The binder covered a largely hydrophobic stretch of β-strands, bordered by a helix end and loops bearing charged side chains, on protein-L-isoaspartate O-methyltransferase from a Spirochaetota bacterium.

Target sequence: MKSLKKRKEEFIKFLQKNKIPKKVLDAFAAVNQQDFFDEIYEDRLYGQLPIPIGRGETSDEPLALARMIQYCGIKKDFHVLEIGTGSGYSTAVLAQLAKSVTTIEIDEELAVQAKQRFKKTGLSNIRIFHGDGTDIDESLGFFDAIIVLAGCKKRPLLLLHVAKPDSMIVFPMGPAHQQQIALMLNHRDDNVEGLYPVVFKEFCSFMPIIGIYG

Starting binder: MTKEEERADYVKKGLTAFKIYKISEDDDVDDDAVLDEVFEYLKDFIDDKDEIKEVIEIVKKKI

Folding the sequences together gives this model.
């Protein structure tokens, strides 16, 4: 088995070959996967196989995750909302790009575990909440970008209430086996059909969201 | 819907898509390349390519 350092270098080259921009590559390079996954799965780190994270959940597909993070258009002064903390790995990557990350996890055990990992790794610009990410309000603040790391059957329109003007909402949309990365902009001057148009990108596969969008 | 309202709706869709593509593909990406993507996006709503070109020209003036 190649060293973790070598596997990480190859993982970053894989993302680069797939056109992930340098800013996002640098964020992935700054985070160690071994800090966010159980050591019994060390042989899967930086690979393409799903990594169990407990509670019947698995790690996000690496290229799809990198693309969704890219599509958020994160700037250094952004406050970012993440729905679906999971292991905390994606949150840690976002934290390298943004001024702050607020992340919401519906499974209490996953939320507790991720919080411990953020503390242990010294990540200080993350707020984590145990709760239903499909039922949130303005008390969390307003966000420059929103990323949903769970599959939605319909547009997560309630998230617009916590989105700043012209912020991007990035989410997987569609039935199981036919999900695509979806991009929705919080732009008030919309079409005659009354709602926010969605641009679809690559096919992807995420676990279904729990809540009103699933 | 009148033809004028329909045209205005397509221009709004095009402007929104342009912003989405600029954000998702880095703000520094060439505007003409993004307008090509907006052209492809508008095919979901408009069958006539000459009509799409007219909408794109309006979008181009507004960006």
């Amino acid at each position: 088995m190649k060293s973790l350092k070598k596997r990480k270098e190859e993982f970053i080259k894989f993302l680069q070959k797939n056109k992930i921009p340098k800013k996002v590559l640098d964020a992935f390079a700054a985070v160690n996967q071994q800090d966010f996954f159980d050591e019994i799965y060390e042989d899967r780190l930086y690979g393409q196989l799903p990594i169990p994270i407990g509670r019947g959940e698995t790690s996000d597909e690496p290229l799809a995750l990198a693309r969704m993070i890219q599509y958020c258009g994160i700037k250094k002064d952004f406050h970012v909302l993440e729905i679906g903390t999971g292991s905390g790995y994606s949150t840690a990557v976002l934290a390298q790009l943004a001024k702050s990350v607020t992340t919401i996890e519906i499974d209490e055990e996953l939320a507790v575990q991720a919080k411990q990992r953020f503390k242990k790794t010294g990540l200080s610009n993350i707020r984590i909440f145990h709760g239903d990410g499909t039922d949130i309000d303005e008390s969390l603040g307003f966000f420059d970008a929103i990323i949903v790391l769970a599959g939605c059957k319909k547009r997560p329109l309630l998230l617009l209430h916590v989105a700043k003007p012209d912020s991007m909402i990035v989410f997987p949309m569609g039935p199981a086996h036919q999900q695509q990365i979806a991009l929705m902009l919080n732009h008030r001057d919309d079409n005659v059909e009354g709602l926010y148009p969605v641009v679809f990108k690559e096919f992807c596969s995420f676990m279904p969201i729990i809540g009103i969008y699933g | 819907m009148t033809k004028e309202e329909e045209r205005a709706d397509y221009v709004k869709k095009g402007l929104t898509a342009f912003k989405i593509y600029k954000i998702s593909e880095d703000d520094d990406v060439d505007d003409d390349a993004v307008l090509d993507e907006v052209f492809e996006y508008l095919k979901d709503f408009i069958d006539d390519k000459d009509e799409i070109k007219e909408v794109i020209e309006i979008v181009k003036k507004k960006i």

The 63-residue minibinder laid its first helix across target Met168, Leu183, Leu185 and Val199, with Tyr41 reaching in from its second helix. Below, every mutation is the binder's, and residues numbered 70 or higher are the target's. All structures were predicted, and each effect reflects a computed assessment of the interface rather than a measurement. Each round began from the current lead, the best design so far, and mutations were kept only when they improved on it.

## Round 1: Lys19, Ile20, Ser24

The first mutations were lysine 19 to valine, isoleucine 20 to leucine and serine 24 to threonine. Lys19 had rested on target Leu185, and Ile20 on Met168, Leu183, Leu185 and Val199. Ser24 had touched Tyr71 and made a backbone hydrogen bond to Gln70. The variant greatly underperformed in silico, with no reliable placement on the target. Altered side-chain shapes may have spoiled the fit.

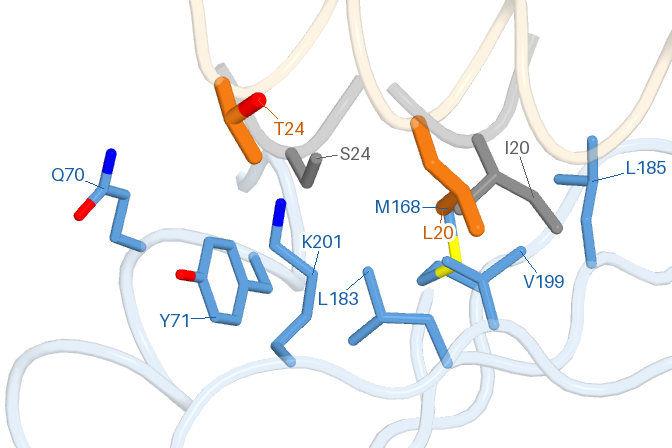
Isoleucine 20 to leucine and serine 24 to threonine, with old side chains gray, new ones orange and target residues, including Tyr71 and Met168, blue. These views use one predicted model apiece and draw its polar contacts as dashes; the description keeps to bonds found in a majority of the models.

## Round 2: Met1, Glu5, Ile23

This round changed methionine 1 to isoleucine, glutamate 5 to aspartate and isoleucine 23 to glycine. Only Ile23 had a steady partner, target Met168. The design was predicted to bind far worse, and its position became uncertain. Glycine is the likeliest cause, since it removes a hydrophobic side chain and favors helices poorly.

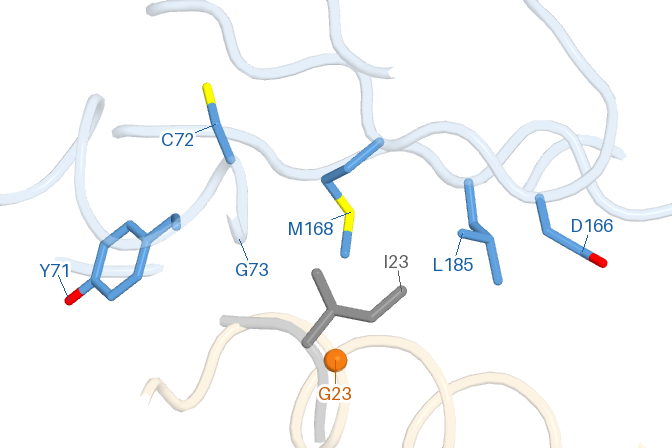
Isoleucine 23 to glycine, near target Met168.

## Round 3: Glu5, Asp9, Glu25

Next came glutamate 5 to aspartate, aspartate 9 to glycine and glutamate 25 to glutamine. Glu5 had no lasting contact, Asp9 had grazed target Asn191, and Glu25 had formed a salt bridge with Lys201. The mutations were predicted to destabilize the complex. Gln25 only brushed Gln70, and the other two made no steady contact. Either the lost charge pair or a helix loosened by glycine could explain this.

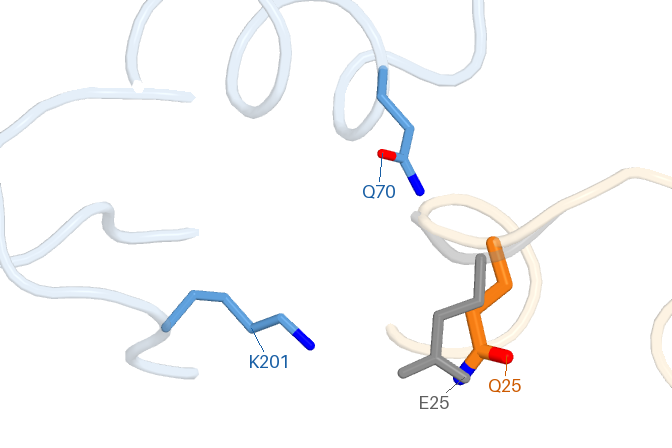
Glutamate 25 to glutamine, with target Gln70 and Lys201.

## Round 4: Ser24, Asp27

Serine 24 to histidine was paired with aspartate 27 to leucine. Ser24 had sat against target Gln70 and Tyr71, while Asp27, in a loop, had formed a salt bridge with Lys75. Predicted binding was much worse, and no dependable arrangement emerged. Histidine may have crowded the target's helix, and leucine cannot pair with a charge.

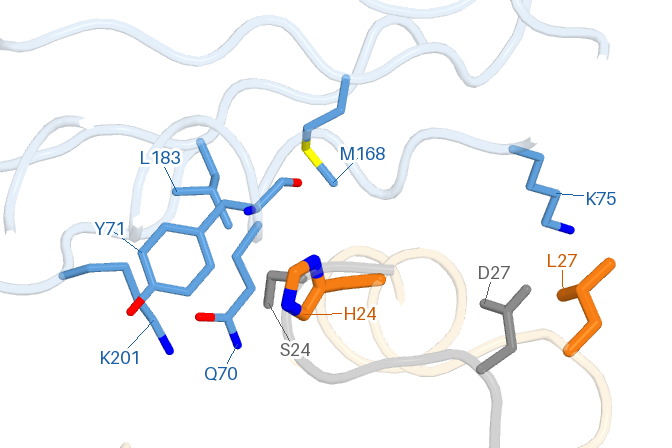
Serine 24 to histidine and aspartate 27 to leucine, near target Gln70, Tyr71 and Lys75.

## Round 5: Thr16, Ile20

Threonine 16 went to lysine and isoleucine 20 to methionine. Thr16 had lain on target Leu185 and Pro197, one helical turn from Ile20 on the hydrophobic patch. The pair underperformed badly in silico, leaving the binding mode unresolved. Long, flexible side chains, one of them charged, probably suited this nonpolar surface poorly.

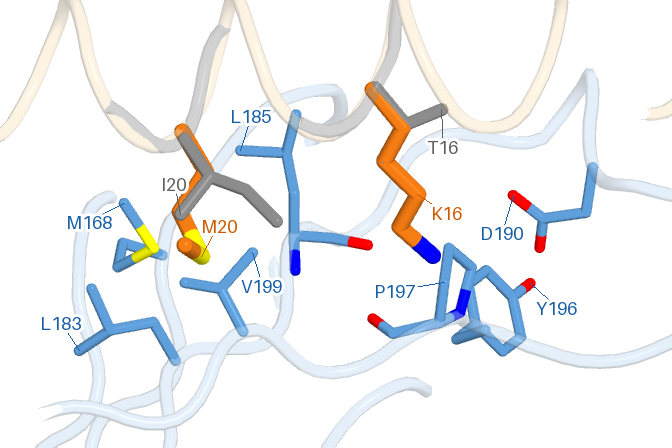
Threonine 16 to lysine and isoleucine 20 to methionine, overlaid on the earlier pose near target Leu185 and Pro197.

## Round 6: Lys12

The sole mutation was lysine 12 to asparagine. Lys12 had leaned on Asp189 in a target loop, forming a salt bridge. The change was predicted to stabilize the complex, and the variant became the current lead. Asn12 lay against Val192 instead. A shorter side chain may have fitted the loop well enough to outweigh the lost charge pair.

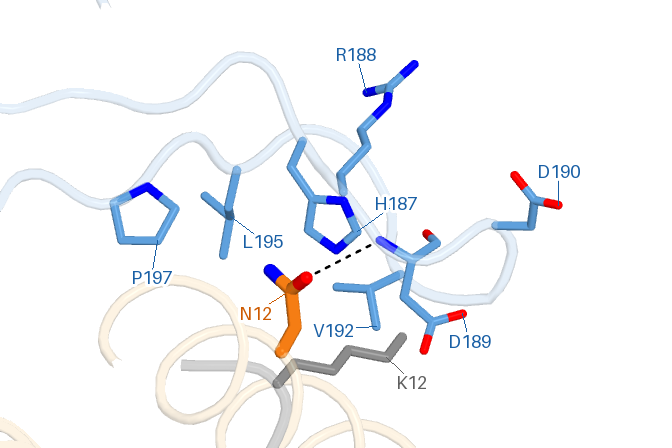
Lysine 12 to asparagine, with target Asp189 and Val192.

## Round 7: Asp9

Aspartate 9, by then skimming target Leu195, was mutated to threonine. Predicted binding was essentially unchanged, so the current lead stayed. Thr9 touched Leu195 just as lightly, suggesting that neither side chain contributed much.

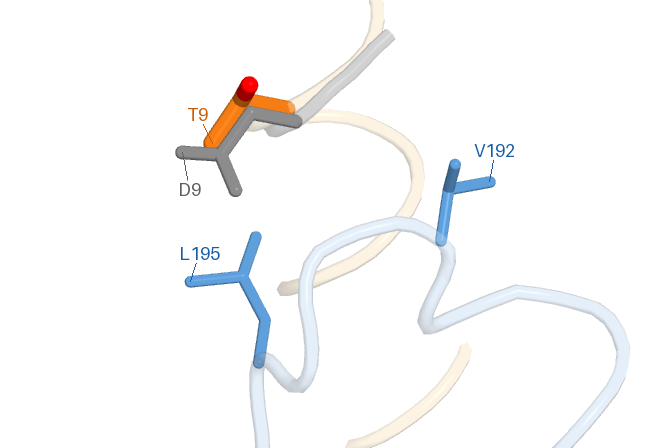
Aspartate 9 to threonine, near target Val192 and Leu195.

## Round 8: Ile20

Isoleucine 20 to valine removed one carbon from the side chain seated among target Met168, Leu183, Leu185 and Val199. This was predicted to destabilize the complex severely. Val20 kept the same partners, so the contacts do not explain the loss. It may have filled the space between them less completely.

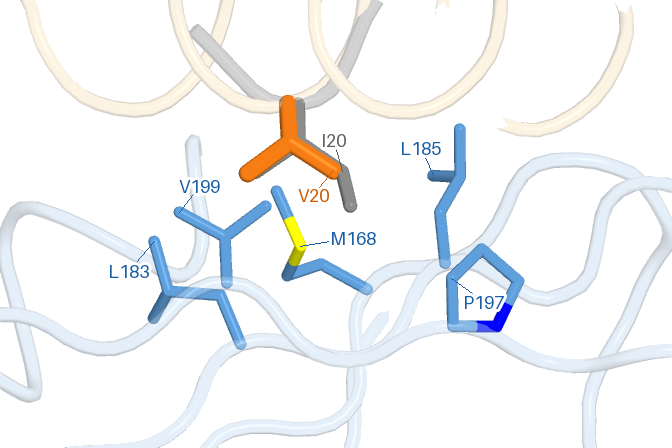
Isoleucine 20 to valine, among target Met168, Leu183, Leu185 and Val199.

## Round 9: Lys13, Ile20, Tyr41

This round combined lysine 13 to arginine, isoleucine 20 to tyrosine and tyrosine 41 to phenylalanine. Lys13 had grazed target Leu195, and Ile20 had occupied the patch. Tyr41 had touched Val199 and hydrogen-bonded to the Val198 backbone. The variant was predicted to bind far worse and could not be placed reliably. Tyrosine was probably too bulky at position 20, and Phe41 lacked the hydroxyl for that bond.

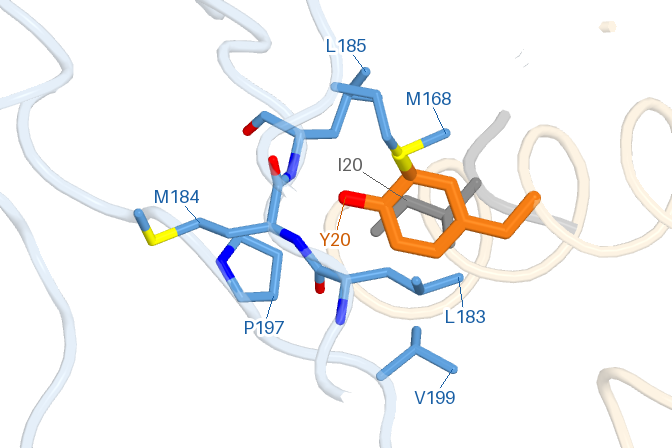
Isoleucine 20 to tyrosine, near target Met168, Leu183 and Leu185.

## Round 10: Tyr21, Glu25

Tyrosine 21, which had rested on target Val199, was changed to serine, and glutamate 25, the partner of Lys201, to isoleucine. In silico, the result underperformed by a wide margin. No convincing complex formed, plausibly because an aromatic contact and a salt bridge disappeared together.

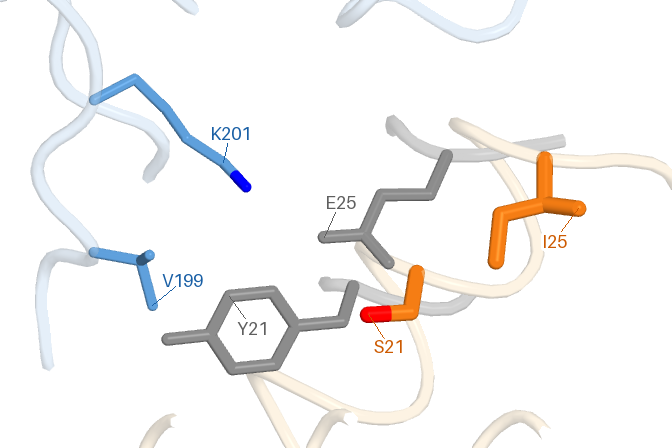
Tyrosine 21 to serine and glutamate 25 to isoleucine, with target Val199 and Lys201.

## Round 11: Tyr41, Lys62

Tyrosine 41 to histidine came with lysine 62 to glutamate. Tyr41 had engaged target Val198 and Val199, whereas Lys62, on the third helix, had no steady contact. The design was predicted to bind worse. His41 still touched Val199 but made no hydrogen bond to the Val198 backbone, perhaps because its reach was shorter. The distant charge reversal could also have contributed.

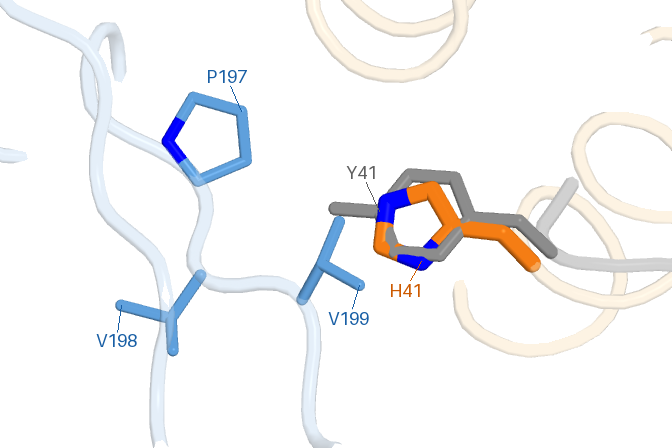
Tyrosine 41 to histidine, beside target Val198 and Val199.

## Round 12: Ile20

Isoleucine 20, in the middle of the hydrophobic patch, was mutated to arginine. The prediction was a sharply destabilized complex with no well-defined pose. Burying a large, charged group among nonpolar side chains was probably too costly.

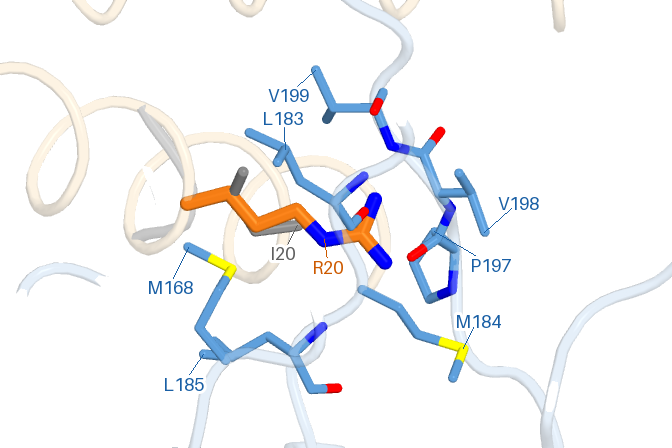
Isoleucine 20 to arginine, overlaid on the earlier pose near target Met168, Leu183 and Val199.

## Round 13: Lys13, Ala17

The mutations were lysine 13 to methionine and alanine 17 to valine. The old residues had only just reached target Leu195 and Val199, respectively. The variant outperformed the current lead in silico and replaced it. Met13 settled on Leu195 and Pro197, and Val17 on Pro197 and Val199. Elsewhere, binder Thr16 gained contact with His187, and Asp27 regained its salt bridge with Lys75. Broader hydrophobic packing probably helped, though neither mutation was tested alone.

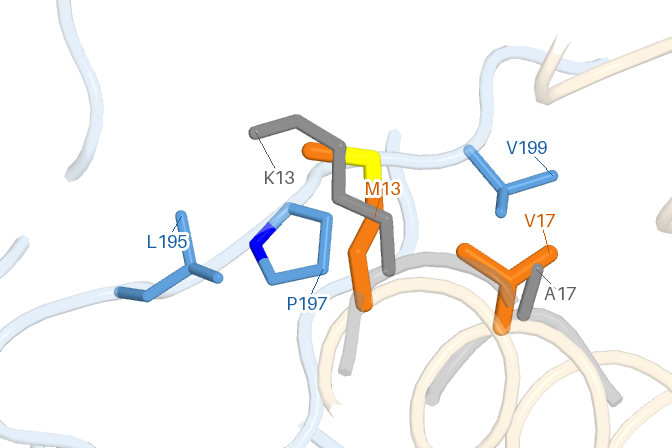
Lysine 13 to methionine and alanine 17 to valine, with target Leu195, Pro197 and Val199.

## Round 14: Asn12, Ile20, Ile23

Asparagine 12 went to phenylalanine, isoleucine 20 to asparagine and isoleucine 23 to lysine. Asn12 had touched target Val192, Ile20 the patch, and Ile23 its Met168. The design was predicted to bind much worse, without a trustworthy placement. Polar replacements for both isoleucines likely undermined the hydrophobic center.

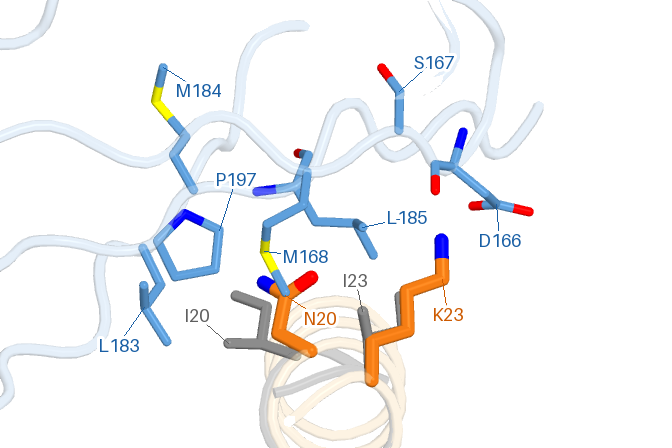
Isoleucine 20 to asparagine and isoleucine 23 to lysine, overlaid on the earlier pose near target Met168 and Leu185.

## Round 15: Met13, Tyr21

Methionine 13 to proline accompanied tyrosine 21 to phenylalanine. Met13 had covered target Leu195 and Pro197, and Tyr21 had met Val199. The pair heavily underperformed in silico, and the binder's location was unclear. Proline may have disrupted the first helix, although loss of the tyrosine hydroxyl could also have mattered.

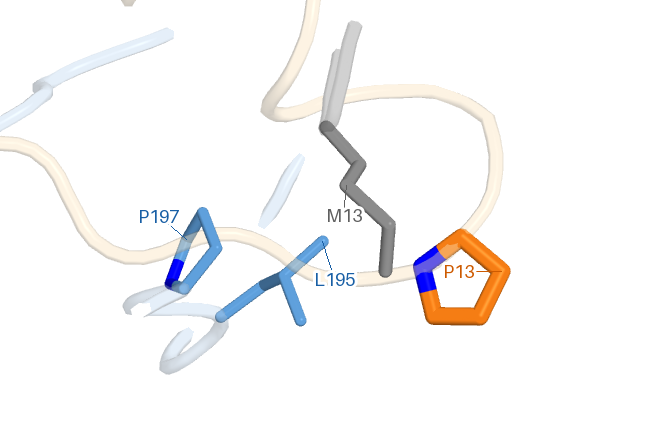
Methionine 13 to proline, overlaid on the earlier pose beside target Leu195 and Pro197.

## Round 16: Asp9, Asn12, Thr16

This round changed aspartate 9 to methionine, asparagine 12 to glutamate and threonine 16 to isoleucine. Asp9 had brushed target Val192 and Leu195, Asn12 had touched Val192, and Thr16 had met Leu185, His187 and Pro197. Together the mutations were predicted to stabilize the complex, and all entered the current lead. Ile16 kept threonine's partners and added Leu195, which Glu12 also contacted and Met9 grazed. The salt bridge from binder Asp27 to Lys75 was lost. Fuller packing around Leu195 may explain the gain, but no single mutation can be credited.

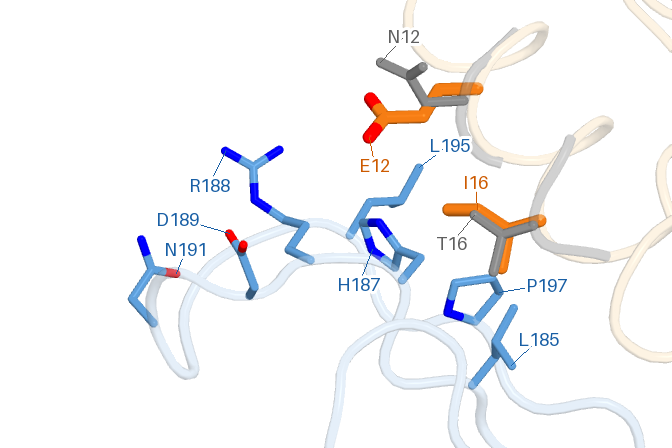
Threonine 16 to isoleucine and asparagine 12 to glutamate, near target His187, Leu195 and Pro197.

## Round 17: Glu12

Glutamate 12, which had lain against target Leu195, was mutated to valine. The variant was predicted to bind worse. The binder shifted, bringing Val12 onto His187 and Pro197, Met9 onto Pro197, Met13 onto Val199 and Leu15 onto His187. Meanwhile, Ile16 lost His187, Leu195 and Pro197. The new contacts apparently did not make up for unseating Ile16.

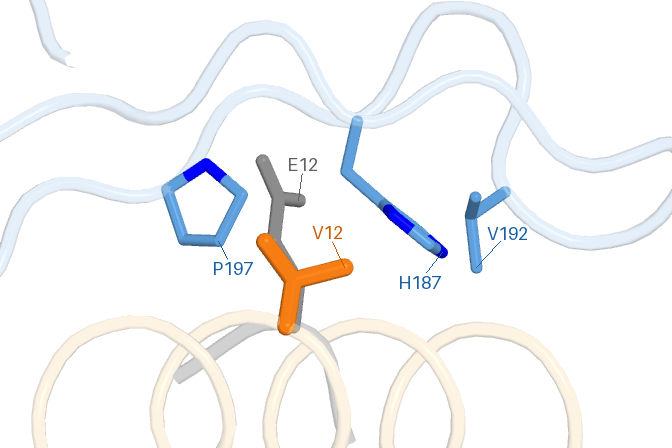
Glutamate 12 to valine, with the old binder overlaid on the new pose near target His187 and Pro197.

## What the predictions favor

The best design came from round 16 and was predicted to bind far better than the start. It carried Met9, Glu12, Met13, Ile16 and Val17.

Final binder: MTKEEERAMYVEMGLIVFKIYKISEDDDVDDDAVLDEVFEYLKDFIDDKDEIKEVIEIVKKKI

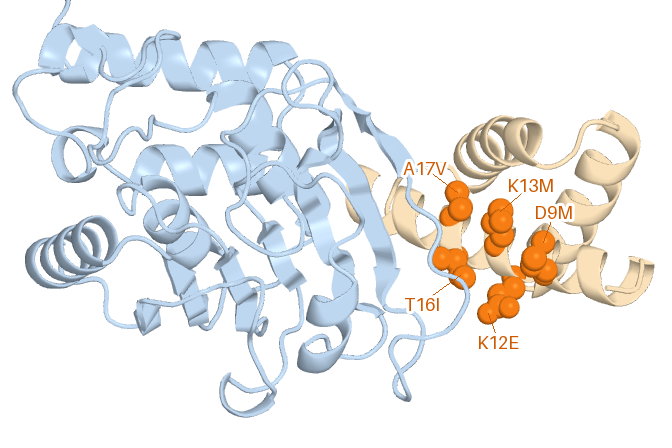
The final complex, with the target pale blue, the binder pale orange and side chains that differ from the start as orange spheres.

The predictions favor a hydrophobic helical face centered on binder Ile20, where even valine was costly. Met13, Ile16 and Val17 extend that face over target Leu195, Pro197 and Val199, while Ile23 covers Met168 and Tyr21 rests on Val199.

Around it, they favor polar partners: Ser24 at target Gln70, Glu25 at Lys201 and Tyr41 at the Val198 backbone, although this evidence came from combined mutations. Lys19 also paired with Asp166 in the final model. Position 12 did best with asparagine or glutamate. The changes to avoid are resizing Ile20, putting charge on the hydrophobic patch, placing valine at position 12 and, probably, introducing glycine or proline into the first helix.